# Substitutions in an antibody Fv against a cyanobacterial SH3b domain

The target is an SH3b domain-containing protein from Cyanophyceae.

Target sequence: MSDCNVRIVGRERGTRVNLRDGAGTEYSSPSYLLVGQYVNMLNNASGNRISREDSEGYTWYYVEYEPSATRGWLREDFIAPRCS

Starting Fv, with the heavy and light chains each numbered sequentially: VH: EVQLVESGAEVKKPGASVKVSCKASGYTFTDYYIHWVRQAPGQRLEWMGWISAYRGDTKYSQKFQDRVTITRDTSASTAYMELSSLRSEDTAIYYCARNEDYSISGDYYEVDDGLDYWGQGTLVTVSS VL: QSALTQPASVSGSPGQSITISCTGTSSDVEFEAAVSWFQQHPGKAPKLMLYDNSKRASGVSSRFSGSKSGNTASLTISGLQAEDEADYYCSSTLLDREIVFGGGTKLTVL

In silico complex, binder last:
Amino acid sequence: MSDCNVRIVGRERGTRVNLRDGAGTEYSSPSYLLVGQYVNMLNNASGNRISREDSEGYTWYYVEYEPSATRGWLREDFIAPRCS
Amino acid sequence: EVQLVESGAEVKKPGASVKVSCKASGYTFTDYYIHWVRQAPGQRLEWMGWISAYRGDTKYSQKFQDRVTITRDTSASTAYMELSSLRSEDTAIYYCARNEDYSISGDYYEVDDGLDYWGQGTLVTVSS
Amino acid sequence: QSALTQPASVSGSPGQSITISCTGTSSDVEFEAAVSWFQQHPGKAPKLMLYDNSKRASGVSSRFSGSKSGNTASLTISGLQAEDEADYYCSSTLLDREIVFGGGTKLTVL
């Protein structure tokens, strides 16, 4: 799981995607990341993928942008390919 | 009409502090970041920091982080920049400027629409 | 660490086109950040001319155009006029919304 490095997807390369401090758009976005950047998907202490559902039923993942050690939540549709 | 109106010029002695205000009007203050940018005579623009008007969180330039404090009062639609331990090289015009905070509108994407409105600038002169 | 390099000065004659460059030296993906351009006349606050590499701010003449290729953004002013004489700054926005300014370019219209 520590080697689950995934690409941010969405609109065109370089588009800004808000990185949230919780699972949902109601949470603040202290940073953003760019479409085309790579992030590590983080696991909890038990080795399970950290994920949460928002109020609309979408799954969000907790990720880290390694060059700046920036962490935050991204919705599942901004991440591809996913690690199984 | 969108306006950012800054407080008047200041003359200070070395070691003092200065607090510049930036009063916003003509738009929803809490939808925007307020940035502070200074320009010493004949010098380049120099970014100092930002505040999210909505949350009140800040980011400071590494150069200024030990001496600058940026705050806001949402009920007054006003941001403030305080610079302490003033030196002669702090003599400059201090500007506030805004850019939209797309993170609070529920959007997944952010647009860079630039620093579209600026205050008129506040001259701070530091002399002994 | 991001840095933006501009020529110190450029000059042109009325009616000419001139181009001002803005080159990032960052080695990471942050050089993909969108570039803004500002015009500053003496004694005045900067005025936003272009944002998002090439989009004109409200009320800005179509004589001002912008582009970005790789690490270099360009501001082109066509049909140069006397009132275009000013200082010009580029800027970019980092992932934490910090802003980096270029050193500025003094445009002289001769």
């Amino acid at each position: 799981m520590s080697d689950c490095n995934v690409r941010i997807v969405g609109r065109e390369r370089g588009t800004r995607v808000n990185l949230r401090d919780g699972a949902g758009t109601e949470y603040s976005s202290p940073s953003y990341l760019l479409v085309g950047q790579y992030v590590n998907m983080l696991n909890n202490a038990s080795g399970n993928r950290i994920s949460r559902e928002d109020s609309e039923g979408y799954t969000w993942y907790y990720v880290e942008y390694e060059p700046s050690a920036t962490r935050g939540w991204l919705r599942e549709d901004f991440i591809a390919p996913r690690c199984s | 009409e969108v306006q950012l109106v800054e407080s008047g010029a200041e003359v200070k002695k070395p070691g003092a502090s200065v607090k510049v205000s930036c009063k916003a009007s003509g738009y929803t203050f809490t939808d925007y970041y307020i940035h502070w940018v200074r320009q010493a005579p004949g010098q380049r623009l120099e970014w100092m920091g930002w505040i999210s008007a909505y949350r009140g969180d800040t980011k400071y330039s590494q150069k200024f982080q030990d001496r600058v404090t940026i705050t806001r009062d949402t009920s007054a639609s006003t941001a403030y920049m305080e610079l302490s331990s003033l030196r002669s090289e702090d003599t400059a015009i201090y500007y506030c400027a805004r850019n939209e905070d797309y993170s609070i509108s529920g959007d997944y994407y952010e647009v860079d629409d630039g620093l579209d409105y600026w205050g008129q600038g506040t001259l701070v002169t530091v002399s002994s | 660490q991001s840095a933006l390099t501009q020529p110190a000065s450029v000059s042109g004659s009325p009616g000419q086109s001139i181009t001002i460059s803005c080159t990032g030296t960052s080695s990471d993906v942050e050089f993909e950040a969108a570039v803004s351009w500002f015009q500053q006349h003496p004694g005045k606050a900067p005025k936003l001319m272009l944002y998002d590499n090439s989009k004109r701010a409200s009320g800005v003449s179509s004589r001002f155009s912008g582009s970005k290729s790789g690490n270099t953004a360009s501001l082109t002013i066509s049909g140069l006029q006397a009132e275009d004489e000013a200082d010009y700054y580029c800027s970019s926005t980092l992932l934490d919304r910090e802003i980096v300014f270029g050193g500025g370019t003094k445009l002289t219209v001769l």

However plausible they look, all structures and binding effects described here are computed predictions, not measurements.

## 1. Heavy R55K and S103D, light T93V and L94P

With heavy R55K and S103D and light T93V and L94P, predicted affinity is lower than for the starting design, which remains the reference.

In the reference, heavy Arg55 hydrogen-bonds to target Ser28. The other three residues bond through their backbones, heavy Ser103 to target Arg20 and light Thr93 and Leu94 to target Tyr32. The variant cannot be placed reliably on the target, so its contacts are unknown. Proline may distort the light CDR3 loop, but any of the four substitutions could be responsible.

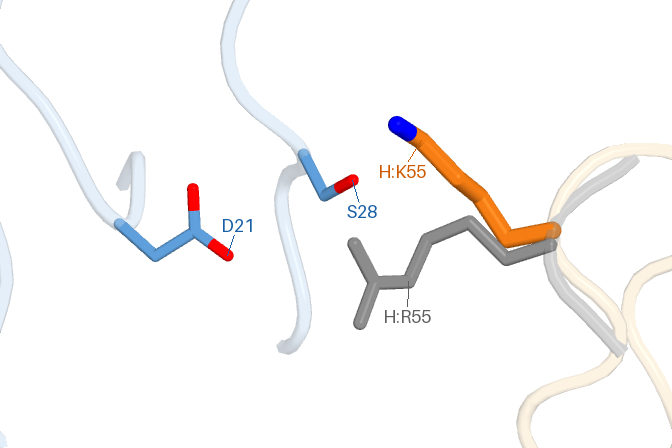
Heavy R55K, overlaid on the reference pose near target Asp21 and Ser28, with the old side chain gray, the new one orange and target residues blue. Here and below, any dashes link polar atoms that lie close in one sampled model; the text counts only contacts that most of the models share.

## 2. Heavy Y108E

Heavy Y108E ranks far higher and becomes the reference.

In heavy CDR3, Tyr108 lies against target Thr25, Trp60, Arg75 and Phe78. Glutamate keeps the Phe78 contact but settles beside target Gly10, Arg11 and Thr15, forming a salt bridge with Arg11 and hydrogen bonds to the Arg11 backbone and Thr15. A carboxylate probably suits this combination of positive charge and hydrogen-bond donors. The surrounding loop also adjusts, and the backbones of heavy Tyr102 and Gly106 now bond to target Asn18.

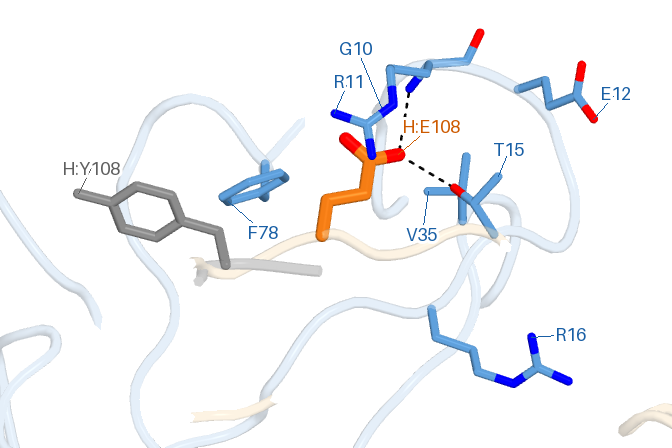
Heavy Y108E among target Gly10, Arg11, Thr15 and Phe78.

## 3. Heavy D107Q, light L95F

The modelled interaction gets weaker when heavy D107Q is paired with light L95F, so neither is kept.

Heavy Asp107 forms salt bridges with target Arg20 and Arg75 and rests on Phe78. Here the neutral glutamine offers only backbone hydrogen bonds to target Asn18 and Arg20, while heavy Tyr102 and Gly106 lose their bonds to Asn18. Light Phe95 retains the leucine's contacts and adds target Leu34. The heavy-loop losses may outweigh that extra packing, although either substitution could be causing them.

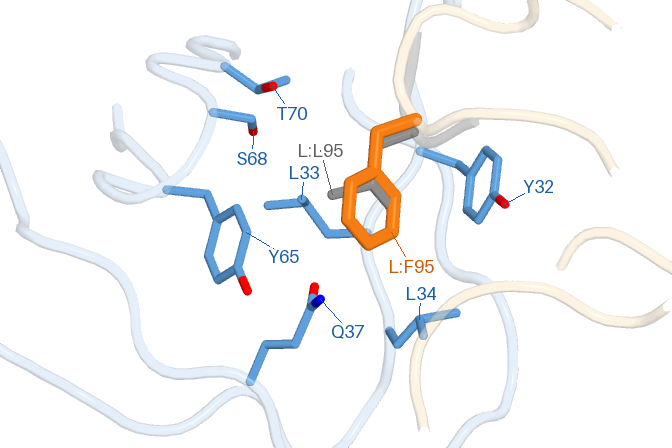
Light L95F beside target Tyr32, Leu33, Leu34 and Tyr65.

## 4. Light T93E

On its own, light T93E ranks lower, and the reference stands.

Glutamate preserves this light CDR3 position's backbone hydrogen bond to target Tyr32 and adds packing against the same residue. Light Glu32 also gains a hydrogen bond to target Gln37. These gains do not explain the decline. One possibility is that the carboxylate gives up some hydration without finding a positive partner in this pose.

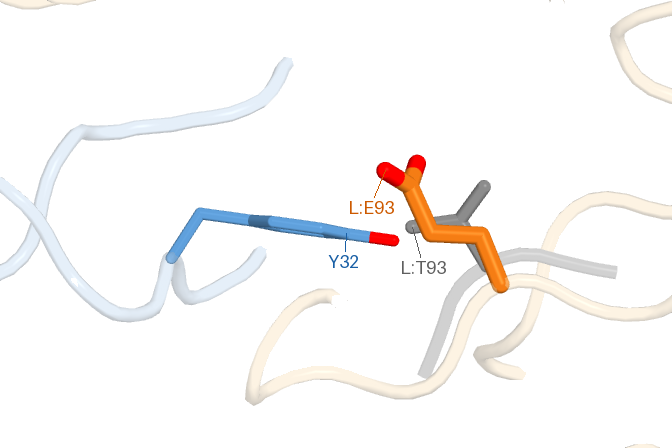
Light T93E next to target Tyr32.

## 5. Heavy E108H, light L95V

Combining heavy E108H with light L95V is predicted to destabilize the complex greatly, and the pair is discarded.

No dependable binding geometry emerges. A mostly neutral histidine would probably fail to replace the salt bridge from heavy Glu108 to target Arg11. The shorter valine might also reach less of the surface that light Leu95 covers on target Tyr32, Leu33 and Tyr65. The two effects cannot be separated.

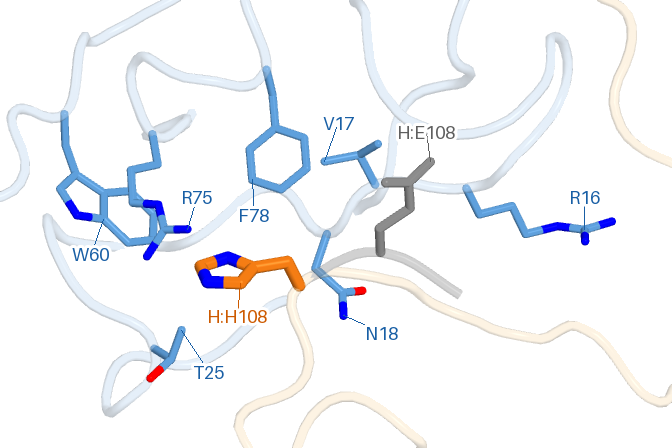
Heavy E108H with target Asn18, Trp60, Arg75 and Phe78.

## 6. Heavy D107N and E108D, light D52P and D96F

This variant carries heavy D107N and E108D with light D52P and D96F. Its predicted affinity is far lower, leaving the reference unchanged.

Three of the replaced residues pair with target arginines: heavy Asp107 with Arg20 and Arg75, heavy Glu108 with Arg11, and light Asp52 with Arg16. Light Asp96 only grazes target Pro30 and Ser31. The new pose is too uncertain to interpret, but removing or shortening so many acidic side chains plausibly spoils the match to this arginine-rich surface.

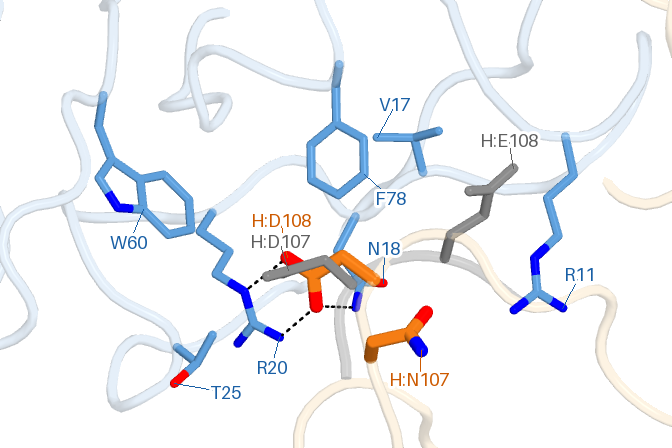
Heavy E108D and D107N near target Arg11, Asn18, Arg20 and Phe78.

## 7. Light L95F

Light L95F alone ranks far lower and is not retained.

Phenylalanine keeps the main-chain hydrogen bond with target Tyr32 but loses the leucine's packing against target Tyr32, Leu33 and Tyr65. Heavy CDR3 shifts as well. Its Gly106 and Asp107 lose backbone bonds to target Asn18, while its Glu108 pairs with Asn18 and Asp107 gains a salt bridge to target Arg11. In this sequence background, the larger ring seems hard to accommodate without disturbing the wider interface.

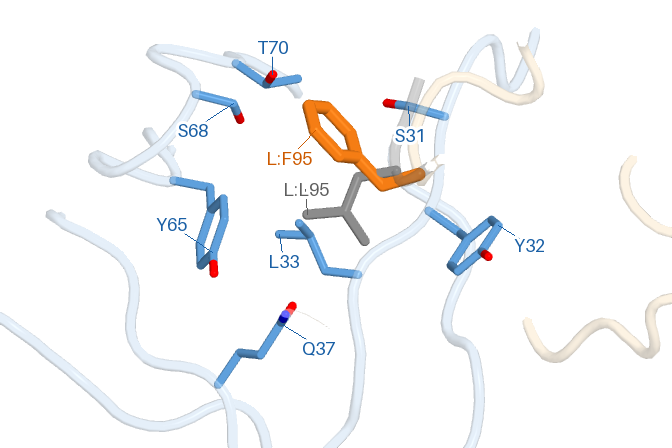
Light L95F with target Tyr32, Leu33, Gln37 and Tyr65.

## 8. Light F31L

Predicted affinity is essentially unchanged by light F31L, so the reference keeps its phenylalanine.

Neither side chain makes a lasting contact with the target from this light CDR1 position, which probably explains the tolerance. Heavy Asp112 picks up packing against target Arg16, with no evident benefit.

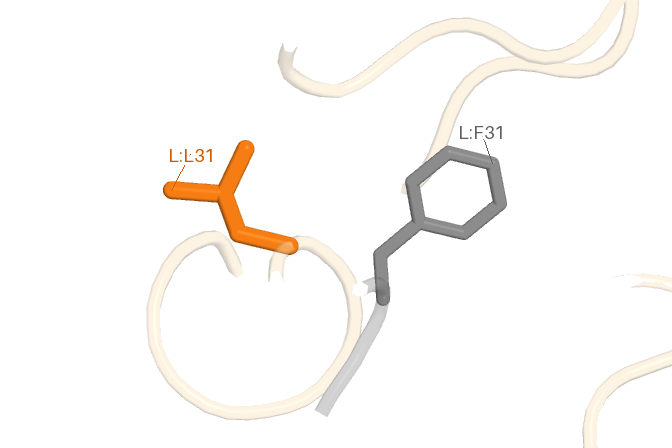
Light F31L, with no target residue near enough to draw.

## 9. Heavy D107Q, light E30G, L94N and L95F

Together, heavy D107Q and light E30G, L94N and L95F are predicted to stabilize the complex. All four enter the reference.

Heavy Gln107 gives up the aspartate's salt bridges but fits against target Val17, Asn18, Trp60 and Phe78, hydrogen-bonding to Arg20 and the Asn18 backbone. Light Phe95 covers the leucine's patch and extends to target Leu34 and Gln37. Its neighbor, light Asp96, gains hydrogen bonds to target Ser31 and Thr70.

Variant 3 contains the same D107Q and L95F yet ranks lower, so the difference lies with E30G, L94N or both. Direct contacts do not account for it: before and after, light position 30 has no stable partner and light position 94 merely brushes target Tyr32. They may act indirectly, by changing how the loops sit.

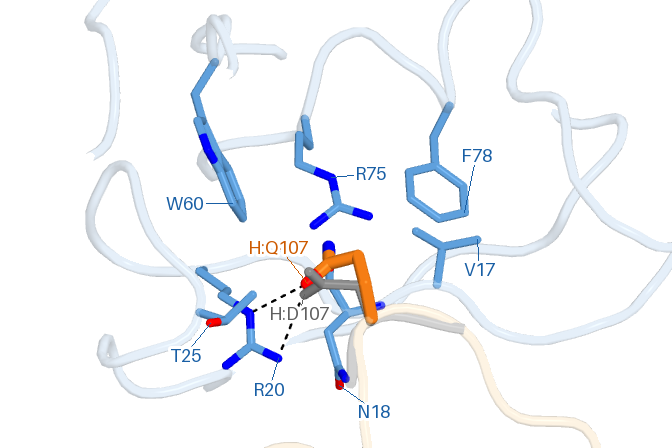
Heavy D107Q among target Val17, Asn18, Arg20, Trp60 and Phe78.

## 10. Heavy Y33E, light T93E

With heavy Y33E and light T93E, the modelled interaction gets stronger, and this variant takes over as the reference.

Light Thr93 hardly reaches target Tyr32, whereas glutamate packs against it and forms a salt bridge with target Arg16. In heavy CDR1, Glu33 has no persistent contact in place of the tyrosine's faint one with target Ser29. Elsewhere, heavy Val111 gains packing on target Arg16, and light Arg97 loses hydrogen bonds to target Asn18 and Ser29.

The salt bridge is absent when T93E appears in variant 4, suggesting that this glutamate helps only when it finds a charged partner. Y33E may share the credit.

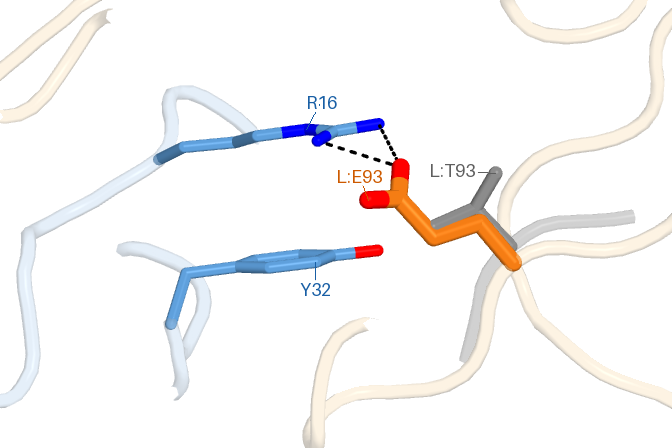
Light T93E beside target Arg16 and Tyr32.

## 11. Heavy R55Y and E108Y

Heavy R55Y and E108Y give a much lower predicted affinity, and both are dropped.

Heavy Tyr108 stays near target Arg11 and Thr15 but lacks the glutamate's salt bridge and its hydrogen bond to Thr15. Heavy Gln107 also loses its bond to target Arg20 and its packing on Trp60. Heavy Tyr55 looks locally favorable, replacing a like-charge approach to target Arg20 with a hydrogen bond. Given variant 2, the loss of heavy Glu108 is the likelier cause, though it is not isolated here.

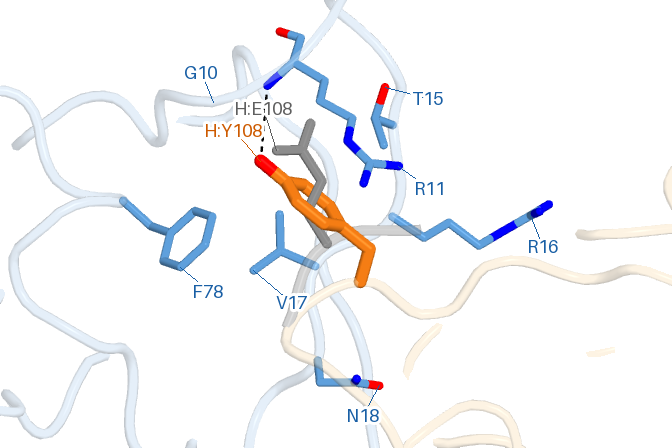
Heavy E108Y near target Arg11, Thr15, Val17 and Phe78.

## 12. Heavy Y109W, light D96F

The variant with heavy Y109W and light D96F ranks far lower and is set aside.

Heavy Trp109 keeps the tyrosine's backbone pairing and packing with target Arg16, reaches target Tyr32, and hydrogen-bonds to Asn18 instead of packing on it. Light Phe96 lies against target Ser68 and Thr70 but cannot make the aspartate's hydrogen bonds to Ser31 and Thr70. The salt bridge from light Glu93 to target Arg16 also disappears. Added aromatic surface appears to be poor compensation for these polar contacts.

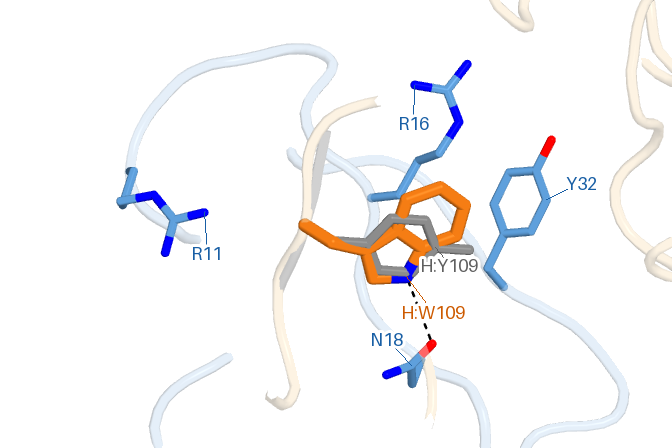
Heavy Y109W with target Arg11, Arg16, Asn18 and Tyr32.

## 13. Heavy D57R, light D96M

The modelled interaction gets far weaker with heavy D57R and light D96M, so the reference holds.

Heavy Asp57 normally rests against target Ser28, while light Asp96 bonds to target Ser31 and Thr70. The variant's placement is unreliable, leaving only chemical inference. Methionine is a poor partner for those hydroxyl groups, and the two substitutions make the binder more positive opposite a site already rich in arginine.

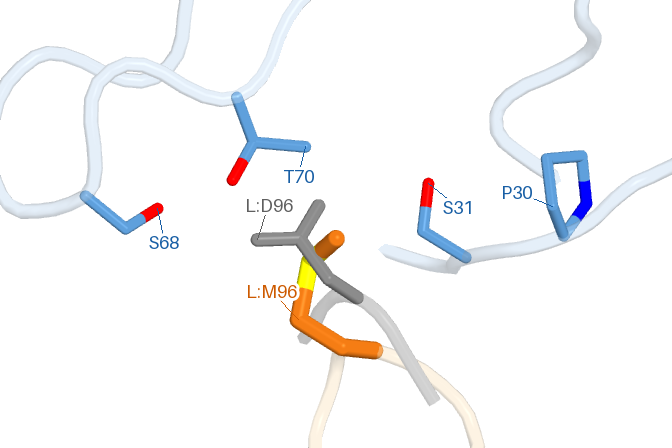
Light D96M near target Pro30, Ser31, Ser68 and Thr70.

## 14. Heavy Y102F, S103W and Y109K, light D52Y

Heavy Y102F, S103W and Y109K, together with light D52Y, are predicted to destabilize the complex severely. None is carried forward.

In the reference, the backbones of heavy Tyr102 and Ser103 bond to target Asn18 and Arg20, respectively, while heavy Tyr109 and light Asp52 both engage target Arg16. The new contacts cannot be assigned with confidence. Placing lysine near that arginine while removing an acidic partner should be unfavorable, and tryptophan may crowd the space that serine occupies.

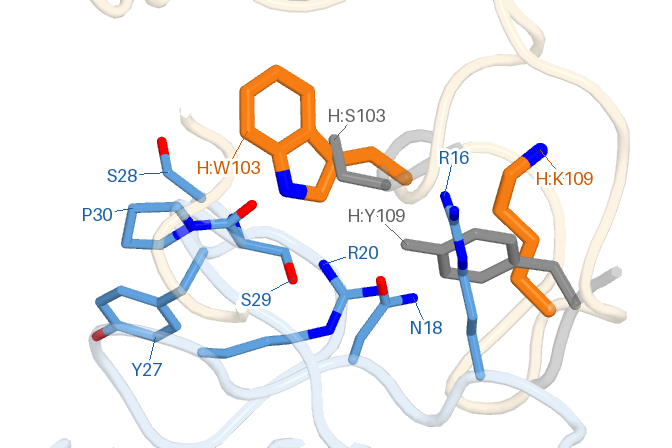
Heavy S103W and Y109K with target Arg16, Asn18, Arg20 and Ser29.

## 15. Heavy S103A, Y109F and V111F, light R97W

Predicted affinity is far lower for heavy S103A, Y109F and V111F combined with light R97W, and the reference stays.

Heavy Ser103 bonds to target Arg20 through its backbone, heavy Tyr109 and Val111 lie against target Arg16, and light Arg97 runs along target Pro30, Ser31 and Tyr32. The variant finds no trustworthy pose. Bulky rings at heavy 111 and light 97 may fit poorly, but the two subtler substitutions cannot be cleared.

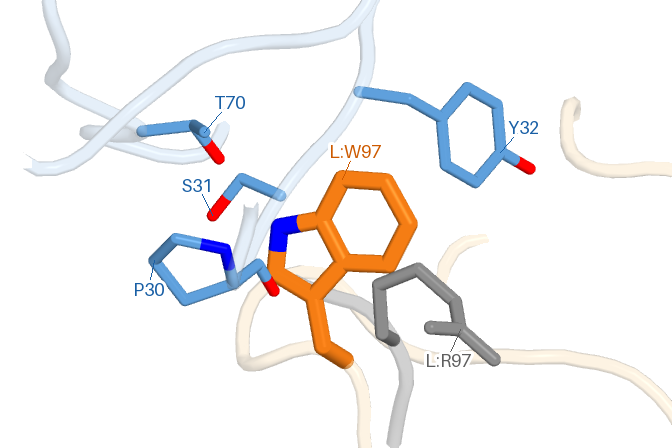
Light R97W, overlaid on the reference pose beside target Pro30, Ser31, Tyr32 and Thr70.

## 16. Heavy R55K, Q107D and E108L, light F95L

Introducing heavy R55K, Q107D and E108L with light F95L yields a variant that ranks far lower and is not adopted.

Heavy Leu108 still touches target Thr15 and Phe78 but makes none of the glutamate's polar contacts. Heavy Asp107 regains a salt bridge with target Arg20 while losing packing on Val17 and Trp60. Light Leu95 no longer reaches target Leu34 or Gln37, and heavy Lys55, like arginine, leaves a positive charge near target Arg20. Several losses may contribute, though the result agrees with every other replacement of heavy Glu108.

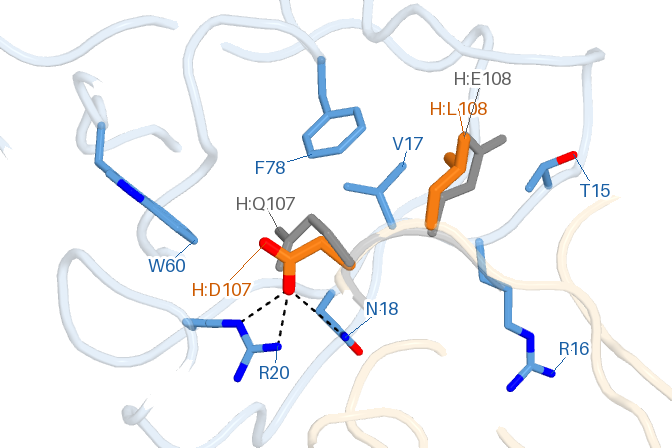
Heavy E108L and Q107D among target Thr15, Asn18, Arg20 and Phe78.

## 17. Heavy S103L

Heavy S103L makes the modelled interaction weaker, so serine is retained.

The backbone of heavy Ser103 hydrogen-bonds to target Arg20, whereas leucine only skims Arg20 and Ser29. In heavy CDR2, Arg55 loses its bond to target Thr25, and both Arg55 and Asp57 lose packing on target Ser28, although Asp57 gains a hydrogen bond there. The larger side chain probably displaces the loop, which suggests that size can matter even where the contact runs through the backbone.

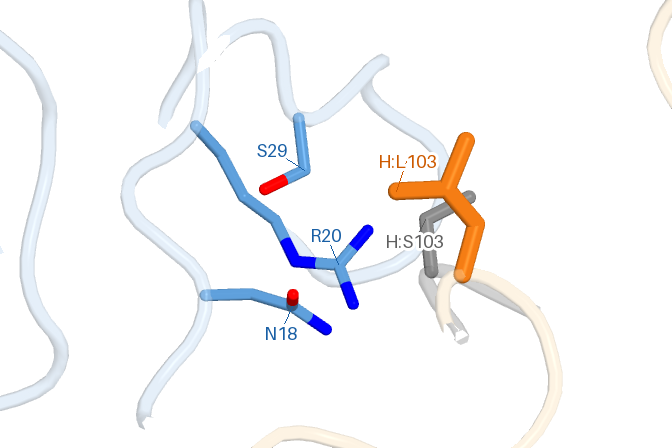
Heavy S103L near target Asn18, Arg20 and Ser29.

## What the predictions favor against this target

The best design overall is variant 10, which ranks far higher than the start and has a confidently predicted interface. It carries heavy Y33E, D107Q and Y108E with light E30G, T93E, L94N and L95F.

Final sequence: VH: EVQLVESGAEVKKPGASVKVSCKASGYTFTDYEIHWVRQAPGQRLEWMGWISAYRGDTKYSQKFQDRVTITRDTSASTAYMELSSLRSEDTAIYYCARNEDYSISGQEYEVDDGLDYWGQGTLVTVSS VL: QSALTQPASVSGSPGQSITISCTGTSSDVGFEAAVSWFQQHPGKAPKLMLYDNSKRASGVSSRFSGSKSGNTASLTISGLQAEDEADYYCSSENFDREIVFGGGTKLTVL

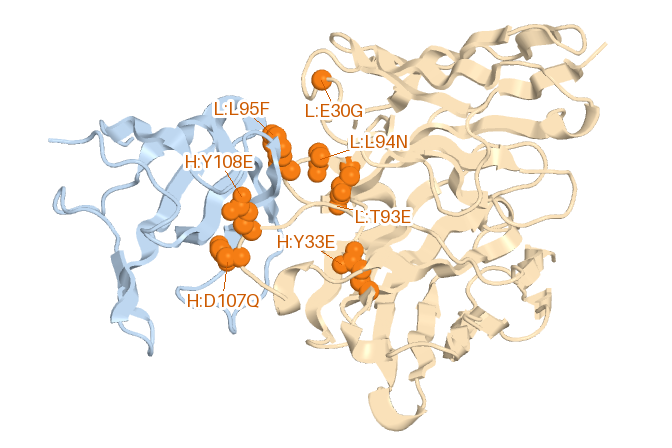
The whole final complex, with the target pale blue, the binder pale orange and side chains that differ from the start as orange spheres.

The predictions favor acidic side chains placed where they can reach a partner. The clearest case is heavy Glu108, facing target Arg11 and Thr15. Light Asp52 and Glu93 pair with target Arg16, and light Asp96 bonds to target Ser31 and Thr70, although support for these comes from combined substitutions.

Heavy CDR3 carries much of the interface, with backbone bonds from positions 102, 103, 106, 107 and 109 to target Arg16, Asn18 and Arg20. The favored loop has a small serine at 103, a glutamine at 107 reaching target Trp60 and Phe78, and Tyr109 and Val111 against target Arg16. Light position 95 supplies a hydrophobic side chain for the patch around target Tyr32, Leu33 and Tyr65.

Some of these choices depend on their surroundings. Heavy Gln107 and light Phe95 are favored only alongside light Gly30 and Asn94, and light Glu93 only in that background with heavy Glu33, so they are best transferred together. The predictions argue against replacing heavy Glu108, enlarging heavy Ser103, trading the light chain's contacting acids for nonpolar or aromatic groups, or adding positive charge opposite the target's arginines.